# Designing a minibinder for an SMP-LTD domain

How does a small helical protein settle against a surface that mixes oily rings and aliphatic side chains with positive charges? It has to cover the nonpolar patches without leaving polar groups buried and unpaired. This site on an SMP-LTD domain-containing protein from Vitrella brassicaformis poses that problem to a 77-residue minibinder.

Target sequence: MPDISRSATSRSLLRFPRFRMPSRQLRMEIDADCSFWKDGARVGFGATSTQVVSVRSQLDTWESWFRSPGRVLEAQWPPNLLERIGEDGQGETYRATLFSISLLGFKLSPPSVGVRVTSRGPTVIVQAFDVDIPGVRRVLGKRFEETLAVDIKGNLTCTTPREAVPTKVELLVDVAFNAEAIVPAPLSWTPETAFRLAATGLARQILTFSLGSFSTRVVGAFREYERREGGRVTV

Starting binder: MKKKKMDKKEFKEYLKIFSNQPKEILERLENLKEEDSEEAEFFGIDEEEYLEFKKEQIKEDIIIFLLFVESFLKFFF

Predicted complex (target, then binder):
């Protein structure tokens, strides 16, 4: 299927500008590949990012923790913003509340999103579904709301460096999203520049949230888990 | 629709959406600091640096809005 996205008309490749995420616990630069396309009134955006975090730790402890992917997710999310729904054939499911986003230049109320989490070997896989964006119909119209399709996926993989350093664990954080919708006239008549700026802004918001949740919080949550395991052994 | 004339109902609906946006932007600027601390803590970001991130977001939204208005006006003039 690699030839489908290349055949889209007006597709342009947006390089997300390198920016420094100011973090009290973890400093990293975000490097992301963004895409945008527009075909008449239909607009699509996407972004992918891969980040590596190194931690002094034991891989087997990380692997043990990752065998409970729901607990990994719960440990990273504010409890009042995450509600467990249950399970389906593809993993444990949750309803998560995010923070306010700007979509096509309009600030919207905080979205809620279904989150499916599972593990496959050393990887926790997080998949968004059933995205609900309050107020989107009033601001962007019924056609936009009904045609909005969003796909957000994240992978968190624990592994050792190639140099075989036994007390070092690398966390690979992969985030990918794609969204598309039909925008109403006269918004659909706006020059491509406005949609490119909106796509960059949305990617920045999603990546900031994703990196904050996974990269910054996951290490702290693991240290809490590790402490409990150490205390359990000694007690 | 392409080059066709805009429906009068659609035009009125859009005027309402567009007329609310400057007021919305002003409110975001006035309330900027009040929303920061819980979000900044969640992301592990210094409050002052998160404030600058949000200012950039508002700046971008203003630019997008002005481009929308320009396109709308060019359709009629």
């Amino acid at each position: 299927m690699p030839d489908i996205s290349r055949s889209a008309t007006s597709r342009s490749l947006l390089r997300f500008p390198r920016f420094r995420m100011p973090s009290r616990q973890l400093r990293m630069e975000i490097d992301a590949d963004c895409s945008f396309w527009k075909d008449g009134a239909r607009v699509g955006f996407g972004a992918t990012s891969t980040q590596v975090v190194s931690v002094r730790s034991q891989l087997d402890t990380w692997e043990s923790w990752f065998r409970s992917p729901g607990r990994v997710l719960e440990a990273q999310w504010p409890p009042n913003l995450l509600e467990r729904i249950g399970e389906d054939g593809q993993g444990e499911t949750y309803r998560a509340t995010l923070f306010s986003i700007s979509l096509l230049g309009f600030k919207l109320s905080p979205p809620s999103v279904g989150v499916r989490v599972t593990s496959r070997g050393p990887t926790v896989i997080v998949q968004a579904f059933d995205v609900d964006i309050p107020g989107v119909r009033r601001v962007l119209g019924k056609r936009f709301e009904e045609t909005l399709a969003v796909d957000i996926k994240g992978n968190l993989t624990c592994t050792t460096p190639r140099e075989a350093v036994p007390t070092k664990v690398e966390l690979l954080v992969d985030v990918a999203f794609n969204a598309e919708a039909i925008v109403p006239a006269p918004l659909s008549w706006t020059p491509e520049t406005a949609f490119r700026l909106a796509a960059t802004g949305l990617a920045r918001q999603i990546l900031t949230f994703s990196l904050g949740s996974f990269s910054t919080r996951v290490v702290g949550a693991f240290r809490e888990y590790e402490r409990r395991e150490g205390g359990r052994v000694t007690v | 629709m392409k080059k066709k004339k805009m429906d009068k109902k659609e035009f009125k609906e859009y005027l309402k959406i567009f007329s609310n946006q400057p007021k919305e932007i002003l409110e975001r600027l006035e309330n900027l600091k009040e929303e920061d601390s819980e979000e900044a803590e969640f992301f592990g970001i210094d409050e002052e640096e998160y404030l600058e991130f949000k200012k950039e977001q508002i700046k971008e939204d203003i630019i997008i809005f002005l481009l929308f208005v320009e396109s709308f006006l060019k359709f009629f003039f």

All structures and binding changes here come from a computer model judging predicted interfaces, not from measurement. Each variant makes one or more swaps in the parent, the best binder design so far.

## 1. D46L and L67Y

Problem: What do D46L in a loop and L67Y in helix 3 do together?

Solution: Computed binding falls sharply, leaving no reliable pose. The parent's Leu67 rests on target Ala194, where tyrosine may be too bulky, though the loop swap could also be responsible.

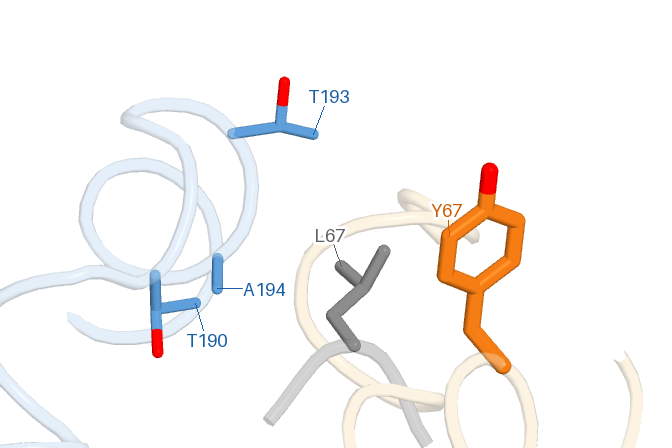
L67Y overlaid on the parent's pose near target Thr190, Thr193 and Ala194, with the old side chain gray, the new orange and the target blue. The close-ups each come from a single predicted structure, whose polar contacts are dashed; only those that persist from model to model count as bonds in the text.

## 2. E38Q and S71T

Problem: How does the binder take E38Q in helix 2 with S71T in helix 3?

Solution: It is a better predicted binder and becomes the parent. Binder residue 71 trades a hydrogen bond to the target's Trp189 backbone for packing against Trp189 and Thr190, plausibly through threonine's extra methyl. Neither residue at 38 makes a steady contact, but the swaps' contributions cannot be separated.

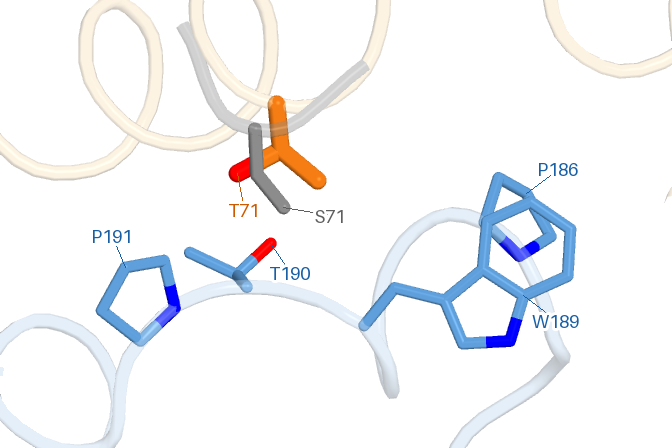
S71T beside target Pro186, Trp189, Thr190 and Pro191.

## 3. F43A

Problem: What follows when F43A removes a ring from helix 2?

Solution: Computed binding goes up, and the swap is kept. The binder's Ala43 still touches target Phe209 and adds a backbone-to-backbone hydrogen bond with Ser213. The smaller side chain may let the helix sit closer, outweighing a lost salt bridge from binder Glu35 to target Lys107.

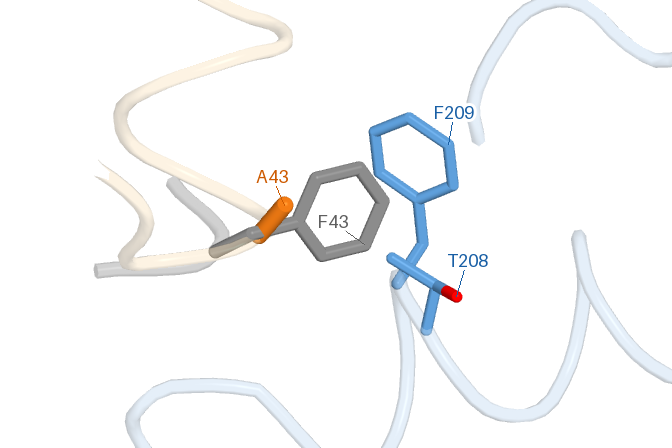
F43A near target Thr208 and Phe209.

## 4. E10D

Problem: Does shortening an acid in helix 1 with E10D matter?

Solution: The variant is less likely to bind, by the model. The binder's Glu10 has no steady contact, and Asp10 only grazes target Pro186 and Trp189. Contacts explain little, although aspartate generally suits helices less well.

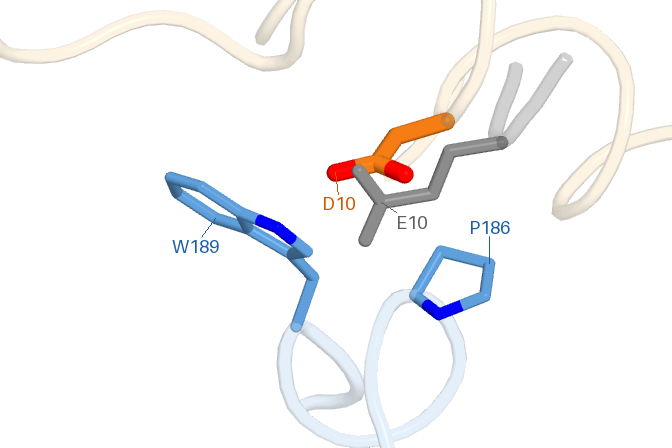
E10D near target Pro186 and Trp189, with the parent overlaid on the new pose.

## 5. E10Q, R28Y, Q38Y and F42M

Problem: What comes of E10Q and R28Y in helix 1 with Q38Y and F42M in helix 2?

Solution: This is a much poorer predicted binder, with no dependable pose. The parent's Phe42 lies against target Trp77, Pro78 and Phe99, and its Arg28 against Lys107. Losing either could matter, but no single swap can be blamed.

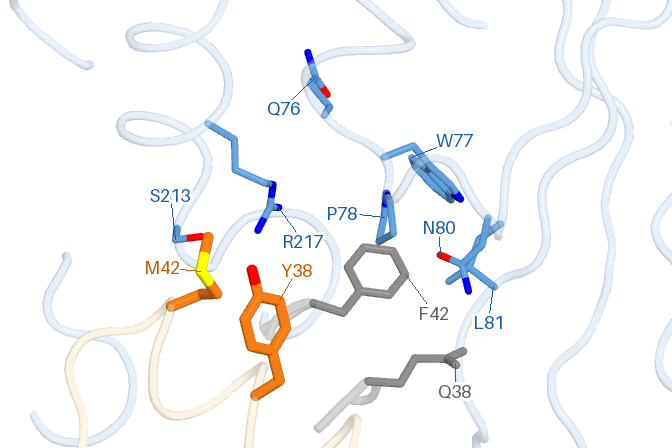
F42M and Q38Y overlaid on the parent's pose near target Trp77, Pro78, Asn80 and Leu81.

## 6. F72M

Problem: What is the effect of F72M in helix 3?

Solution: Computed binding holds about level, and the parent stays. Methionine covers target Pro186 as phenylalanine does, suggesting that this contact needs no ring.

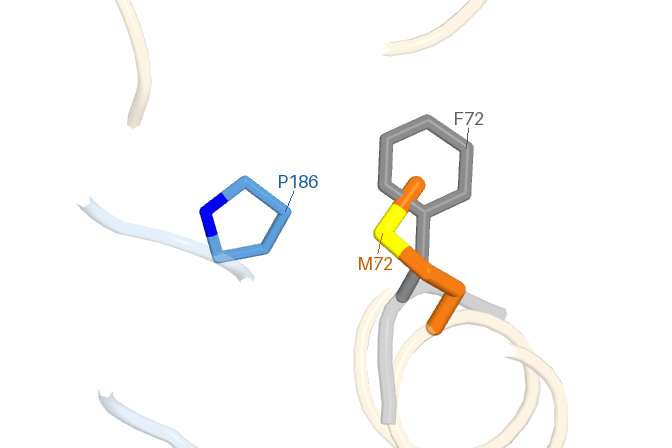
F72M beside target Pro186.

## 7. R28M

Problem: What happens when R28M removes a charge from helix 1?

Solution: By the model, binding becomes far less likely. The binder's Arg28 sits near target Lys107, so removing a like charge looks helpful. Methionine keeps the packing, yet the pose shifts, and binder Met6 and Ile17 leave target Pro186 and Val139, respectively. Arginine may help position the helix; the local contacts do not say how.

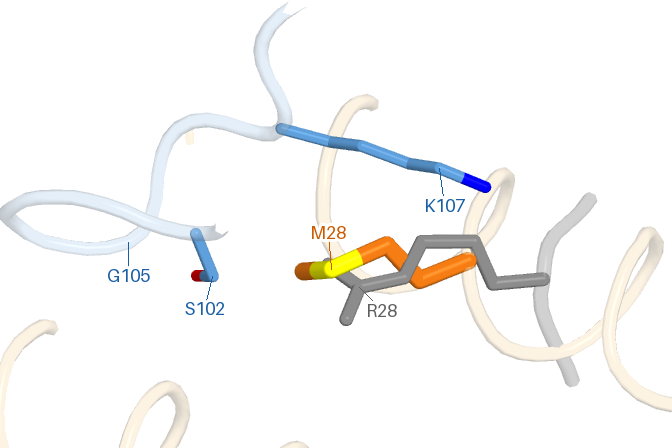
R28M near target Ser102, Gly105 and Lys107.

## 8. F42H and I64A

Problem: How do F42H in helix 2 and I64A in helix 3 fare?

Solution: Computed binding drops steeply, and the pose is uncertain. Histidine brings polarity to the target's Trp77 and Phe99 patch, while alanine probably cannot fill isoleucine's space against target Gly105, Leu197 and Ala198. Either could be costly.

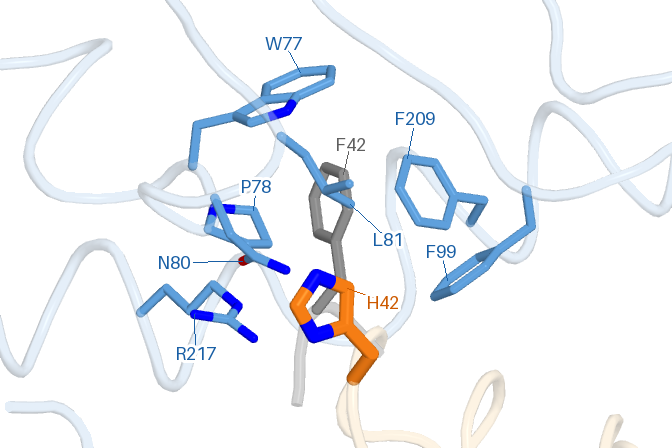
F42H among target Trp77, Pro78, Phe99 and Phe209.

## 9. A43F and T71S

Problem: What if A43F and T71S restore two starting residues?

Solution: The result is a poorer predicted binder. The binder's Phe43 reaches target Trp77 and Phe99 while its Phe42 loses both, suggesting that the rings compete for one patch. Binder Ser71 also only brushes target Trp189 and Thr190, where threonine packs.

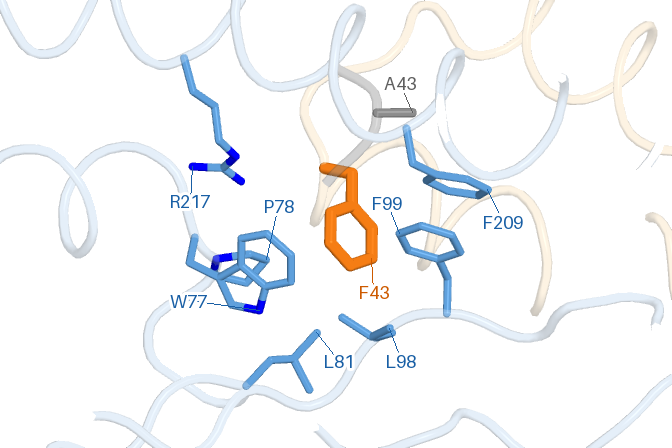
A43F near target Trp77, Phe99 and Phe209, with the parent overlaid on the new pose.

## 10. E56R

Problem: What does reversing a helix 3 charge with E56R do?

Solution: Computed binding barely moves, so the parent remains. The binder's Glu56 hardly reaches target Arg204, whereas Arg56 lies against it. Added packing may offset the repulsion.

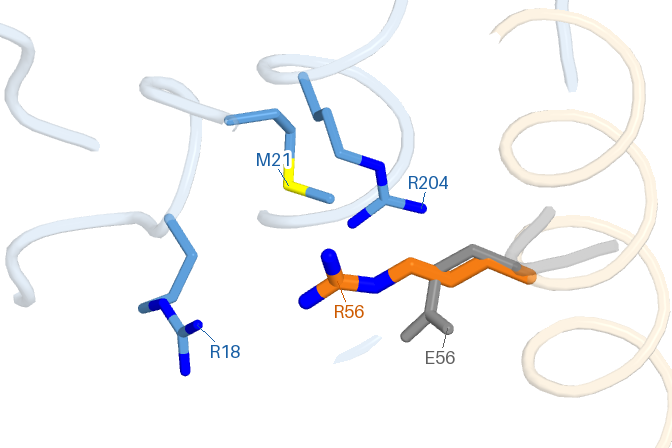
E56R near target Arg18, Met21 and Arg204.

## 11. I17A and E41K

Problem: How does I17A in helix 1 combine with E41K in helix 2?

Solution: Computed binding goes down. The binder's Ala17 keeps target Val139 but loses Phe106, while its Lys41 gains a backbone hydrogen bond to target Arg217. Thinner nonpolar cover or extra positive charge might explain the drop.

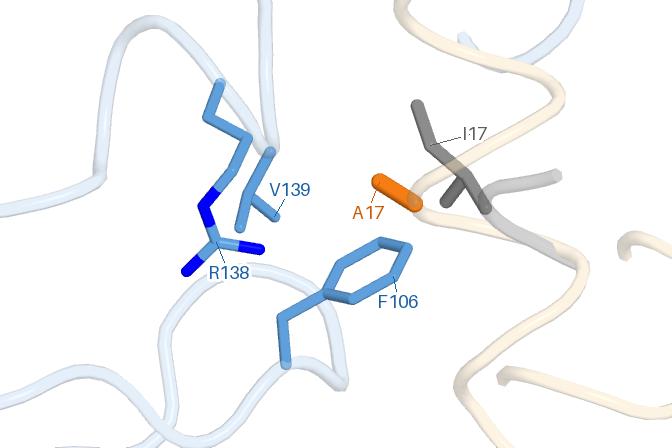
I17A near target Phe106, Arg138 and Val139.

## 12. E49I

Problem: What happens when E49I adds an oily side chain to helix 3?

Solution: The model finds binding less likely. Isoleucine reaches target Met21 and Pro22, where glutamate has no steady partner, but binder Phe53 loses target Phe209. The new loop contact may come at the expense of existing packing.

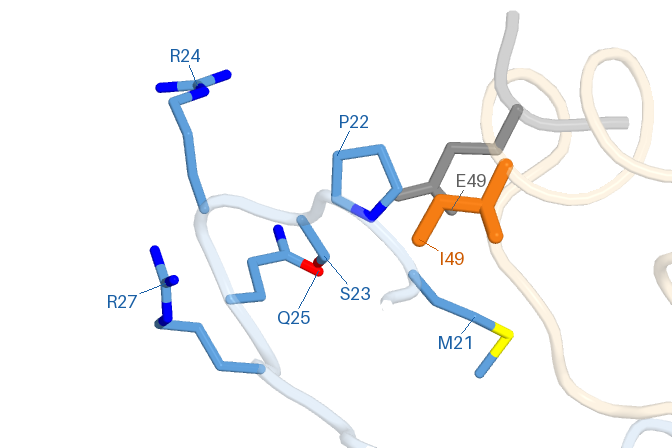
E49I beside the target stretch from Met21 to Arg27.

## 13. E39D and E60L

Problem: Where do E39D in helix 2 and E60L in helix 3 lead?

Solution: They give a poorer predicted binder. The pose shifts and binder Asp39 gains hydrogen bonds to target Ser100, but leucine cannot keep binder Glu60's salt bridge to target Arg204. That loss is a plausible cause, though not isolated.

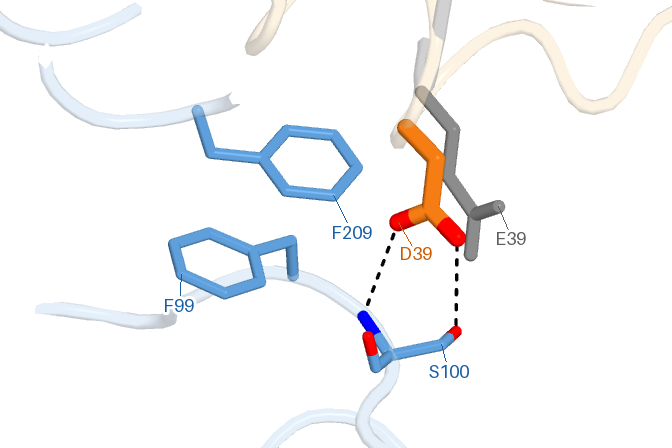
E39D near target Phe99, Ser100 and Phe209.

## 14. K4V, F18L, F42N and F68L

Problem: What results from K4V in a loop plus F18L, F42N and F68L, one per helix?

Solution: The variant is far less likely to bind, by the model. In a shifted pose, binder Val4 still meets target Trp189, but the binder's Leu18 and Leu68 both miss target Leu187, and its Asn42 leaves target Trp77 and Phe99. Shedding three rings at once probably removes too much packing.

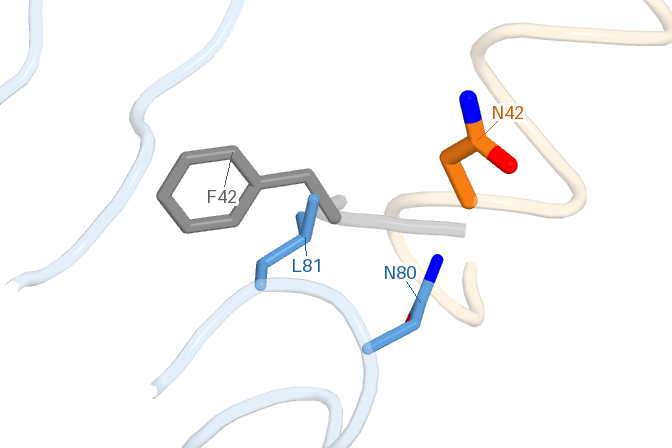
F42N near target Asn80 and Leu81, with the parent overlaid on the new pose.

## 15. Y14F, E24G, I45M and F68V

Problem: What results from Y14F and E24G in helix 1, I45M in a loop and F68V in helix 3?

Solution: Computed binding rises, making this the parent. The pose shifts, and binder Phe14 gives up tyrosine's hydrogen bond to the target's Ala185 backbone, packing against Pro186, Trp189 and Thr190. The binder's Val68 loses steady contact, while its Phe18 gains target Phe106, so helix 1 may be taking over the vacated space. Binder Gly24 and Met45 touch little or nothing, and no swap earns sole credit.

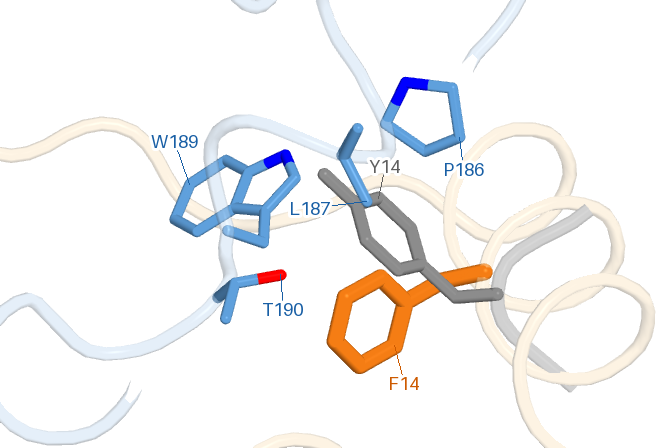
Y14F near target Pro186, Leu187, Trp189 and Thr190, with the previous parent overlaid on the new pose.

## 16. E10R, R28K, E56Q and I64M

Problem: How do E10R and R28K in helix 1 fare alongside E56Q and I64M in helix 3?

Solution: Computed binding goes far down. Binder Arg10 lacks glutamate's hydrogen bond to target Trp189, and binder Met64 loses target Gly105, Leu197 and Ala198. The binder's Lys28 retains target Ser102 and Lys107, and its Gln56 meets target Arg204. The losses are likely culprits, though their shares are unknown.

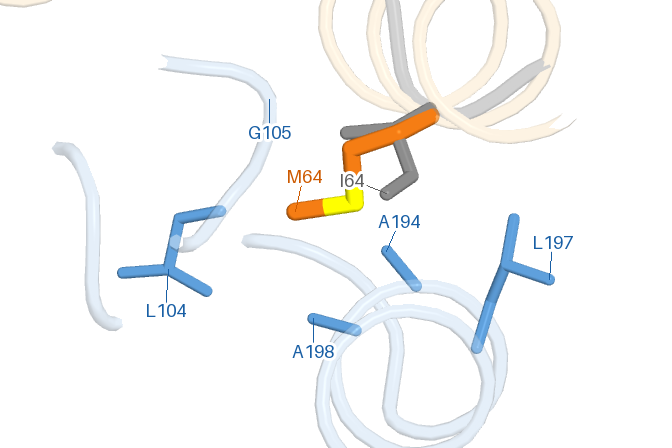
I64M among target Leu104, Gly105, Ala194, Leu197 and Ala198.

## 17. T71S

Problem: What does T71S do alone?

Solution: It makes a poorer predicted binder. Both side chains only skim target Trp189 and Pro191, but binder Glu10 loses its hydrogen bond to Trp189, and binder Phe14 loses target Thr190. Threonine's methyl may support that neighboring arrangement indirectly.

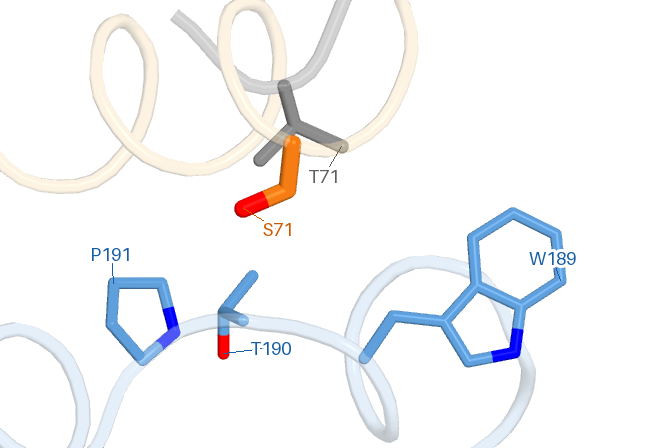
T71S near target Trp189, Thr190 and Pro191.

## What this target wants

Variant 15 is the best design, a far better predicted binder than the start, with a confidently modelled interface. It carries Y14F, E24G, E38Q, F43A, I45M, F68V and S71T.

Final binder: MKKKKMDKKEFKEFLKIFSNQPKGILERLENLKEEDSQEAEFAGMDEEEYLEFKKEQIKEDIIIFLLVVETFLKFFF

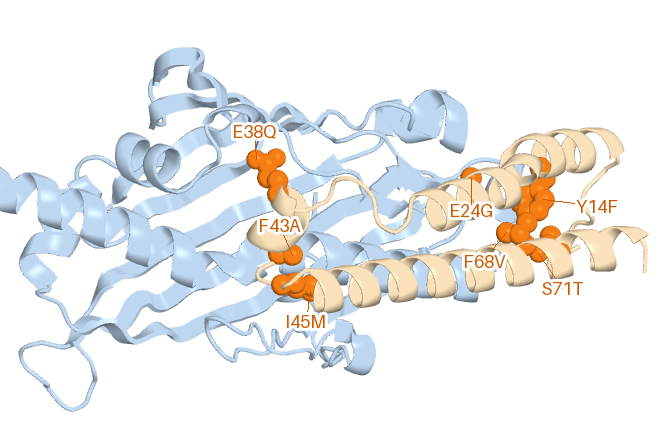
The final complex, with the target pale blue, the binder pale orange and changed side chains as orange spheres.

The predictions favor nonpolar cover from all three helices. In helix 1, binder Phe14, Ile17 and Phe18 together cover target Phe106, Pro186, Leu187 and Trp189. In helix 2, binder Phe42 meets target Trp77, Pro78 and Phe99, with a small alanine beside it at 43. In helix 3, binder Phe53 meets target Phe209, Ile64 meets Leu197 and Ala198, and Leu67 meets Ala194. Every variant replacing binder Phe42 or Ile64 does far worse, though always with other swaps present.

Among polar binder residues, the model favors glutamate at 10, arginine at 28, threonine at 71 and, less certainly, glutamate at 60 opposite target Arg204. Positions 56 and 72 tolerate the single swaps tried. The predictions argue against a second ring at 43, isoleucine at 49, and assuming that an added contact or a removed like charge must help.